The target is a TF-B3 domain-containing protein from Salicaceae.

Target sequence: MEKIFTKKLNNIDIERRIVLSENLIKGFPRGHEEYLKFKDEDGRVWTFRCRVPPGGSSRPALSGDWFVFVRSKQLKVGDVIEIALDREKDRSGVDQFTIRFKKQLDR

Starting nanobody, numbered sequentially along the chain: QLQLVESGGGLVQAGGSMRLSCAASRNVFLYSMGWHRQAPGKQRELVAKIIVNITSYADSVKGRFTISRDNTKNTVYLQMNSLKVEDTAVYYCAAFVPSTDEFYWGQGTQVTVSS

Modelled complex:
Amino acid sequence: MEKIFTKKLNNIDIERRIVLSENLIKGFPRGHEEYLKFKDEDGRVWTFRCRVPPGGSSRPALSGDWFVFVRSKQLKVGDVIEIALDREKDRSGVDQFTIRFKKQLDR
Amino acid sequence: QLQLVESGGGLVQAGGSMRLSCAASRNVFLYSMGWHRQAPGKQRELVAKIIVNITSYADSVKGRFTISRDNTKNTVYLQMNSLKVEDTAVYYCAAFVPSTDEFYWGQGTQVTVSS
């Protein structure tokens, strides 16, 4: 499991879309859109829309089923998400994006 | 469709260096890009791979080979240093598309390391 991105969720992440770090956008194409599949800890696959709008300071963001994921997992401000890569040992060259979360202690 | 074209192979003396290039026909940043090799009489093996900025290497090439990319040119590179005769093989560029579970392959480029 190779960690790609970790973020403590804010209001915008919960309500609209999660913005990814600039380290992830170093090589990401501007103006392109990709639908990416992420497997959660229960084995469910979520399809998120990944896009960087054309423009200076725009960064990639995940949307699409992201909102459904947030609602389904009852994610709230202060919860932490982790995006990682599961590199299959038995099938060389195969990689799978994963998404996990850790709930903040009771609020 | 995704097309991959390898270049940079050839003959090199043991201890030498060589850089392979793989030009993709479109952006491959979110794909798992890799170099595989097949020596005579051997099965094809993964040598190195890169997705986003995460790399992985076969044990036999760690410390000697480096995979990298230039996303402005849709190109992936394999820098091979301290080459050994055992590195002699046809080297193939491959793309694995995680969203569709599909592989795409280049035609291969021969690397020959002479003693």
């Amino acid at each position: 499991m190779e960690k790609i991105f970790t973020k403590k969720l804010n209001n915008i992440d919960i309500e609209r879309r999660i913005v990814l770090s600039e380290n992830l956008i170093k090589g990401f194409p501007r103006g392109h859109e990709e639908y990416l599949k992420f497997k959660d800890e229960d084995g469910r696959v979520w399809t998120f829309r990944c896009r960087v709008p054309p423009g200076g300071s725009s960064r990639p963001a995940l949307s699409g089923d992201w909102f459904v994921f947030v609602r389904s997992k009852q994610l709230k401000v202060g919860d932490v998400i982790e995006i990682a890569l599961d590199r299959e040992k038995d099938r060389s060259g195969v990689d799978q994006f994963t998404i996990r979360f850790k709930k903040q202690l009771d609020r | 469709q995704l097309q991959l074209v390898e270049s940079g192979g050839g003959l090199v003396q043991a201890g030498g260096s060589m850089r392979l290039s793989c030009a993709a026909s479109r952006n491959v940043f979110l794909y798992s890009m890799g170099w595989h090799r097949q020596a005579p009489g051997k099965q094809r093996e993964l040598v190195a791979k890169i997705i986003v900025n995460i790399t992985s290497y076969a044990d036999s090439v760690k410390g000697r080979f480096t995979i990298s990319r230039d996303n402005t040119k849709n190109t992936v590179y394999l820098q091979m240093n301290s080459l050994k005769v055992e590195d002699t093989a046809v080297y193939y560029c491959a793309a694995f598309v995680p969203s569709t579970d599909e592989f795409y392959w280049g035609q291969g480029t021969q690397v020959t390391v002479s003693s």

All structures and effects on binding described here come from computation, not from measurement.

## Variant 1: positions 56 and 103

Mutating the binder's Ser56 to Gln and Phe103 to Gln is predicted to be damaging. In the starting design, which remains the template, Phe103 in CDR3 rests against target Gly93 and Val94, while Ser56 in CDR2 only grazes target Arg87. The variant cannot be placed reliably on the target. Losing a nonpolar contact at 103 is a plausible cause, though the two mutations cannot be separated.

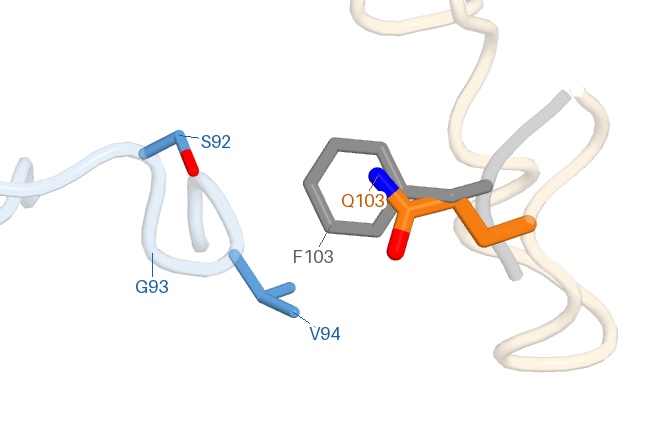
Phe103 to Gln near target Ser92, Gly93 and Val94, with the old side chain in gray, the new one in orange and target residues in blue. Throughout, dashed lines are the polar contacts of just the one model drawn; the description keeps to bonds found in a majority of the models.

## Variant 2: positions 28 and 29

Val28 to Thr and Phe29 to Leu, both in CDR1, are predicted to be advantageous. Position 28 has no lasting target contact before or after. Leu29 keeps the old contact with target Phe28 and adds Ile25, which binder Leu30 now reaches too. The smaller leucine may fit this hydrophobic patch more easily. Elsewhere, target Asp95 gains packing from binder Lys49 and loses it from Phe96. Both mutations enter the template.

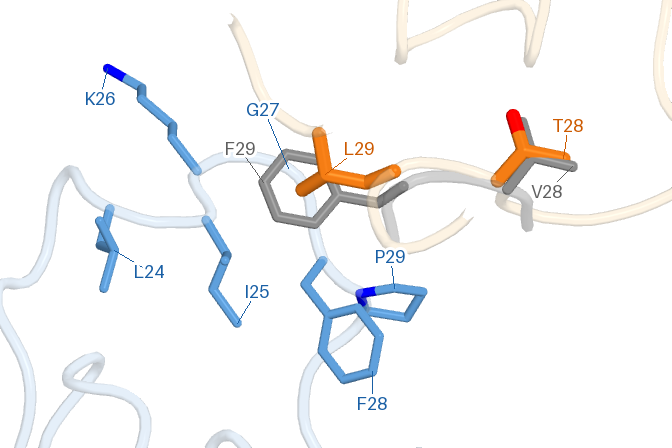
Val28 to Thr and Phe29 to Leu beside the target loop from Leu24 to Pro29.

## Variant 3: positions 96 and 99

In CDR3, Phe96 to Thr with Ser99 to Asn is predicted to be severely damaging. The template's Phe96 lies against target Val94, and Ser99 hydrogen-bonds to the backbone of target Tyr35 and, through its own backbone, to Lys37. No dependable pose emerges, so the cost could lie in removing the ring, disturbing the bonds to that strand, or both.

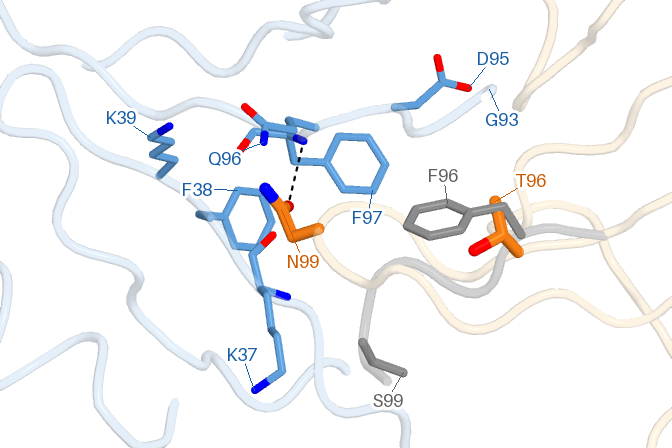
Phe96 to Thr and Ser99 to Asn, with the template laid onto the variant's pose, near target Lys37, Asp95 and Phe97.

## Variant 4: positions 96 and 101

Pairing Phe96 to Asn with Asp101 to Gln is predicted to be damaging. The small, polar Asn96 only brushes target Val94, where the ring made a firm contact. Position 101 trades a faint contact with target Lys37 for one with Val94. In CDR1, Asn27 loses its hydrogen bond to target Gly27 and Tyr31 leaves target Glu34, suggesting that CDR3 changes can unsettle the neighbouring loop.

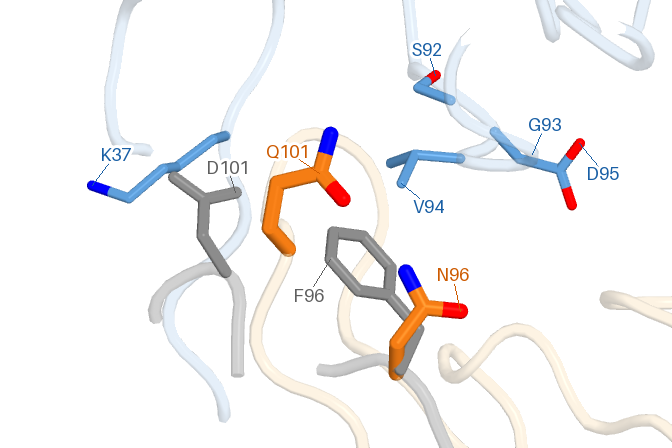
Phe96 to Asn and Asp101 to Gln with target Lys37 and Ser92 through Asp95.

## Variant 5: positions 55 and 56

The prediction for Thr55 to Ser and Ser56 to Asn, in CDR2, is a damaging effect. The backbone hydrogen bond from Thr55 to target Arg87 fades to a marginal contact, and position 56 stays peripheral. Binder Val52 gains target Leu24, but Ser99 loses its bond to target Tyr35. Threonine's branched side chain may help hold the backbone in its bonding position.

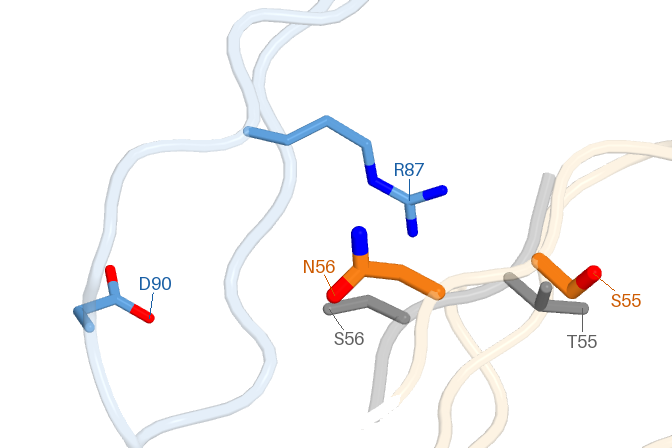
Thr55 to Ser and Ser56 to Asn beside target Arg87 and Asp90.

## Variant 6: positions 51 and 99

Ile51 to Glu together with Ser99 to Val is predicted to be highly damaging. Ile51 in CDR2 sits against target Leu85, Asp95 and Phe97, so glutamate would bring a negative charge to two hydrophobic residues and another acid. Valine also lacks the hydroxyl that Ser99 offers near target Tyr35. Both explanations are inferred from the template, since the variant's pose is uncertain.

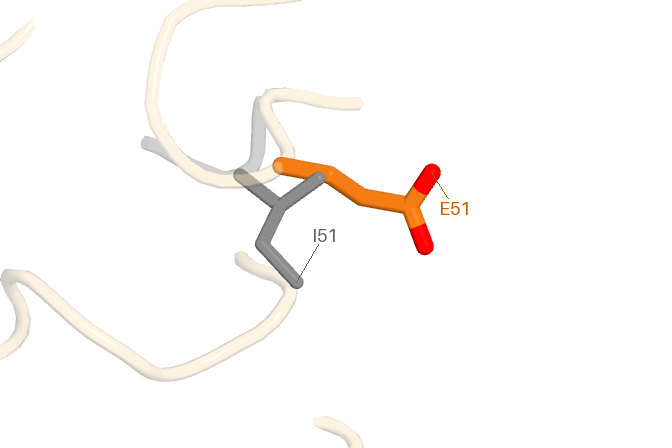
Ile51 to Glu, with the template superimposed on the variant's pose.

## Variant 7: positions 32 and 56

Changing Ser32 to Arg and Ser56 to Glu is predicted to be strongly damaging. Ser32 in CDR1 tucks against target Asp95 and hydrogen-bonds to it and to the Gly93 backbone. Although the new charges look complementary to target Asp95 and Arg87, the variant finds no convincing placement. Arginine may simply be too long for the space serine occupies.

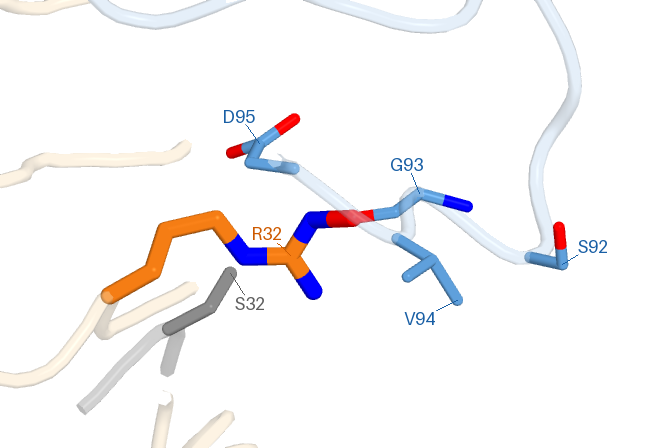
Ser32 to Arg at the target loop from Ser92 to Asp95.

## Variant 8: positions 97 and 101

Val97 to His and Asp101 to Glu, both in CDR3, are predicted to be very damaging. His97 hydrogen-bonds to target Glu34, which valine hardly reached, while Glu101 loses the light contact with target Lys37. Binder Val52, Asn53 and Ser99 also gain contacts. However, Tyr31 loses its bond and packing with target Glu34, and Ser32 its bond to target Gly93. Histidine may displace Tyr31 from a partner better left to CDR1.

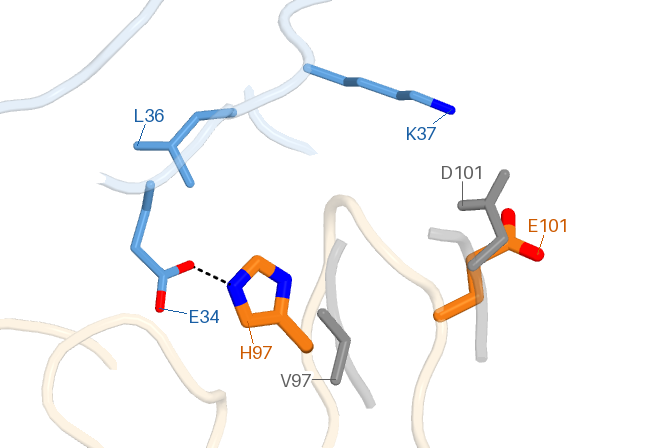
Val97 to His and Asp101 to Glu near target Glu34, Leu36 and Lys37.

## Variant 9: positions 101 and 103

A variant with Asp101 to Pro and Phe103 to Val is predicted to be damaging. Neither new residue holds a target contact, and valine is probably too short to cover Gly93 and Val94 as the ring did. Binder Lys49, Phe96 and Ser99 pick up contacts, but Leu30 and Tyr31 both come away from target Glu34.

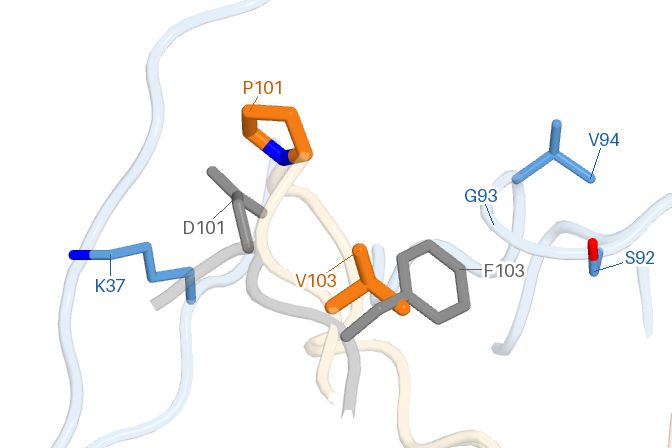
Asp101 to Pro and Phe103 to Val with target Lys37, Ser92, Gly93 and Val94.

## Variant 10: positions 49 and 97

Combining Lys49 to Tyr with Val97 to Arg is predicted to be severely damaging. Lys49 in CDR2 forms a salt bridge with target Asp95, bonds to the Val94 backbone and leans on Gly93. Tyrosine cannot supply that charge, and Arg97 adds bulk where valine only skims target Glu34. Either could explain why no reliable complex is modelled.

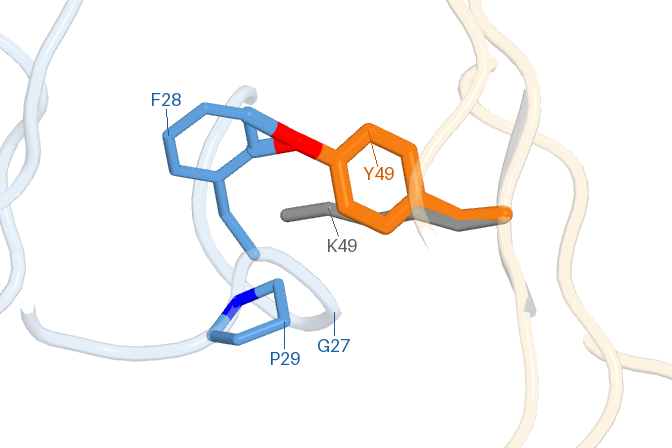
Lys49 to Tyr, with the template laid onto the variant's pose, near target Gly27, Phe28 and Pro29.

## Variant 11: positions 29 and 56

Leu29 to Phe with Ser56 to Leu is predicted to be highly damaging. The restored phenylalanine keeps target Ile25 but meets Lys26 in place of Phe28. Leu56 now lies against target Arg87, yet binder Asn27 and Tyr31 lose their hydrogen bonds to target Gly27 and Glu34, and framework Leu46 leaves target Gly93. Like variant 2, this suggests that leucine seats CDR1 better, although neither comparison isolates it.

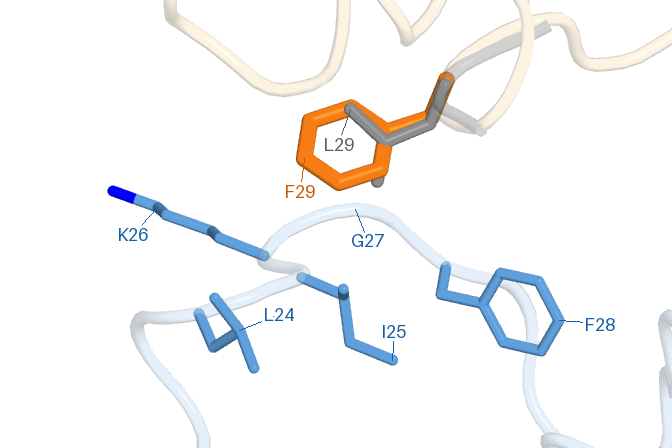
Leu29 to Phe beside target Leu24 through Phe28.

## Variant 12: positions 29 and 103

When Leu29 to Phe accompanies Phe103 to Tyr, the predicted effect is strongly damaging. The mutations alter two separate contacts, with target Ile25 and Phe28 and with Gly93 and Val94, and leave the pose unresolved. Because Phe29 also appears in the previous variant, this result says little about tyrosine's extra hydroxyl.

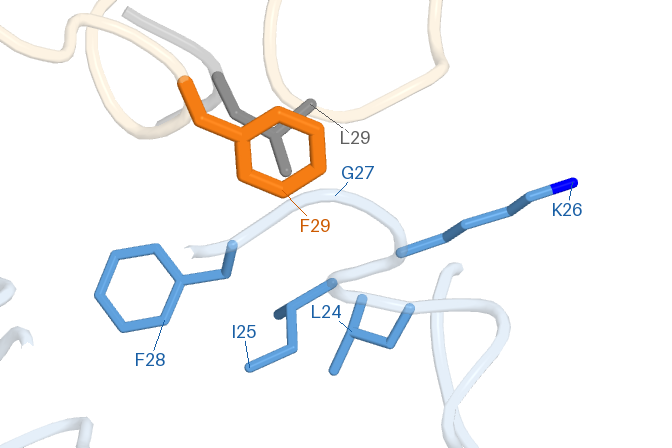
Leu29 to Phe with the target loop around Ile25, Lys26 and Phe28.

## Variant 13: positions 30 and 56

Leu30 to Ile and Ser56 to Leu are predicted to be very damaging. Leu30 in CDR1 spans target Ile25, Phe28, Glu34 and Leu36, linking a loop to a strand. Isoleucine is similarly hydrophobic but branches closer to the backbone, which may spoil that fit. The variant has no trustworthy pose, and Leu56, near target Arg87 in variant 11, may share the blame.

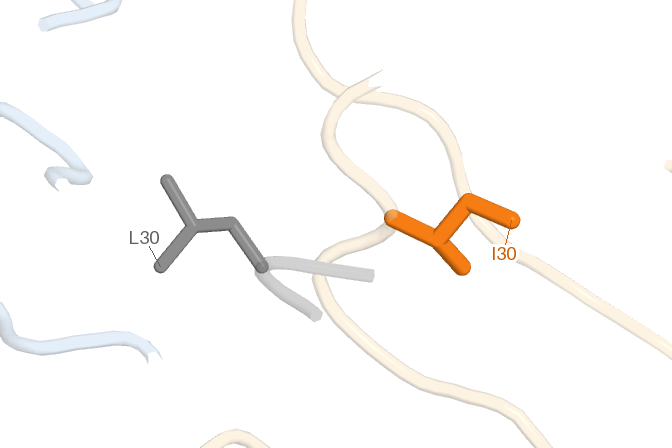
Leu30 to Ile, with the template overlaid on the variant's pose.

## Variant 14: positions 32 and 102

Mutating Ser32 to Thr and Glu102 to Arg is predicted to be advantageous. Thr32 retains a hydroxyl and keeps the hydrogen bond and packing with target Asp95, though the bond to Gly93 goes. Position 102 in CDR3 makes no consistent contact with either charge, and binder Ser99 loses its bonds to target Tyr35 and Lys37. The contacts do not explain the gain. Both mutations are carried into the template.

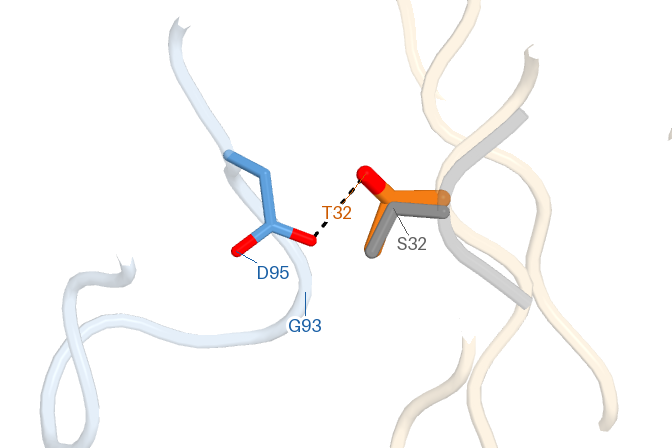
Ser32 to Thr beside target Gly93 and Asp95.

## Variant 15: positions 52 and 103

Val52 to Met with Phe103 to Leu is predicted to be advantageous. Val52 in CDR2 only grazes target Leu24 and Ile25, whereas the longer, flexible methionine settles against Ile4 on a strand. Leu103 gives up target Gly93 but keeps Val94, and binder Pro98 gains target Leu36. Better hydrophobic packing is a likely reason, with the credit belonging to the pair. This variant becomes the template.

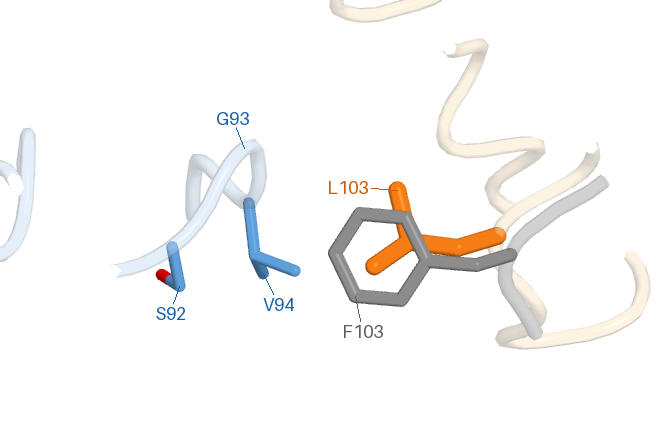
Phe103 to Leu near target Ser92, Gly93 and Val94.

## Variant 16: positions 26 and 30

In CDR1, Arg26 to Ala and Leu30 to Asp are predicted to be severely damaging. Alanine removes the template's salt bridge to target Glu34. Aspartate would put a negative charge beside that same acid and among the target's nonpolar Ile25, Phe28 and Leu36. The binder no longer docks convincingly, and both changes may contribute.

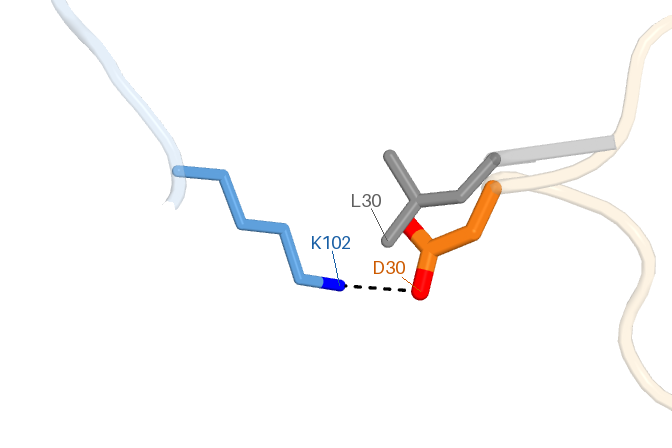
Leu30 to Asp, with the template laid onto the variant's pose, near target Lys102.

## The resulting design

The best design is variant 15, which is predicted to be far better than the start. It carries Val28 to Thr, Phe29 to Leu, Ser32 to Thr, Val52 to Met, Glu102 to Arg and Phe103 to Leu, and its interface is modelled with confidence.

Final sequence: QLQLVESGGGLVQAGGSMRLSCAASRNTLLYTMGWHRQAPGKQRELVAKIIMNITSYADSVKGRFTISRDNTKNTVYLQMNSLKVEDTAVYYCAAFVPSTDRLYWGQGTQVTVSS

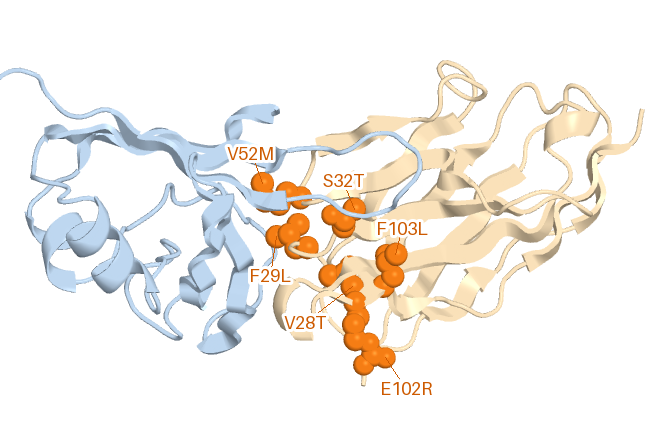
The whole final complex, with the target in pale blue, the binder in pale orange and side chains that differ from the start as orange spheres.

## What this target wants

The predictions favor aliphatic side chains on the target's hydrophobic patches. Binder Leu29 and Leu30 cover target Ile25 and Phe28, while binder Ile51, Met52 and Ile54 together cover target Ile4, Leu85 and Phe97. In CDR3, Pro98 meets target Leu36, and Phe96 and Leu103 meet target Val94, which appears to suit sizeable nonpolar partners.

They also favor polar partners for the target's charges. Target Asp95 takes the positive Lys49 and a small hydroxyl-bearing residue at binder position 32. Target Glu34 takes binder Arg26 and Tyr31, and the Tyr31 bond disappears in several variants predicted to be damaging. Binder Asp101 pairs with target Lys37, the backbone at binder positions 54 and 55 bonds to target Arg87, and binder Asn27 bonds to the target's Gly27 backbone.

Since mutations come in pairs, warnings about single positions remain inferences. The predictions argue against acids at binder positions 30 and 51, phenylalanine at 29, bulk at 32, loss of charge at 49 and small polar residues at 96. Even conservative changes at 30 and 55 deserve caution, and no variant altering Ser56 or Asp101 improves on its template. The favored route is to extend nonpolar packing while keeping the existing contacts with target Glu34 and Asp95 largely intact.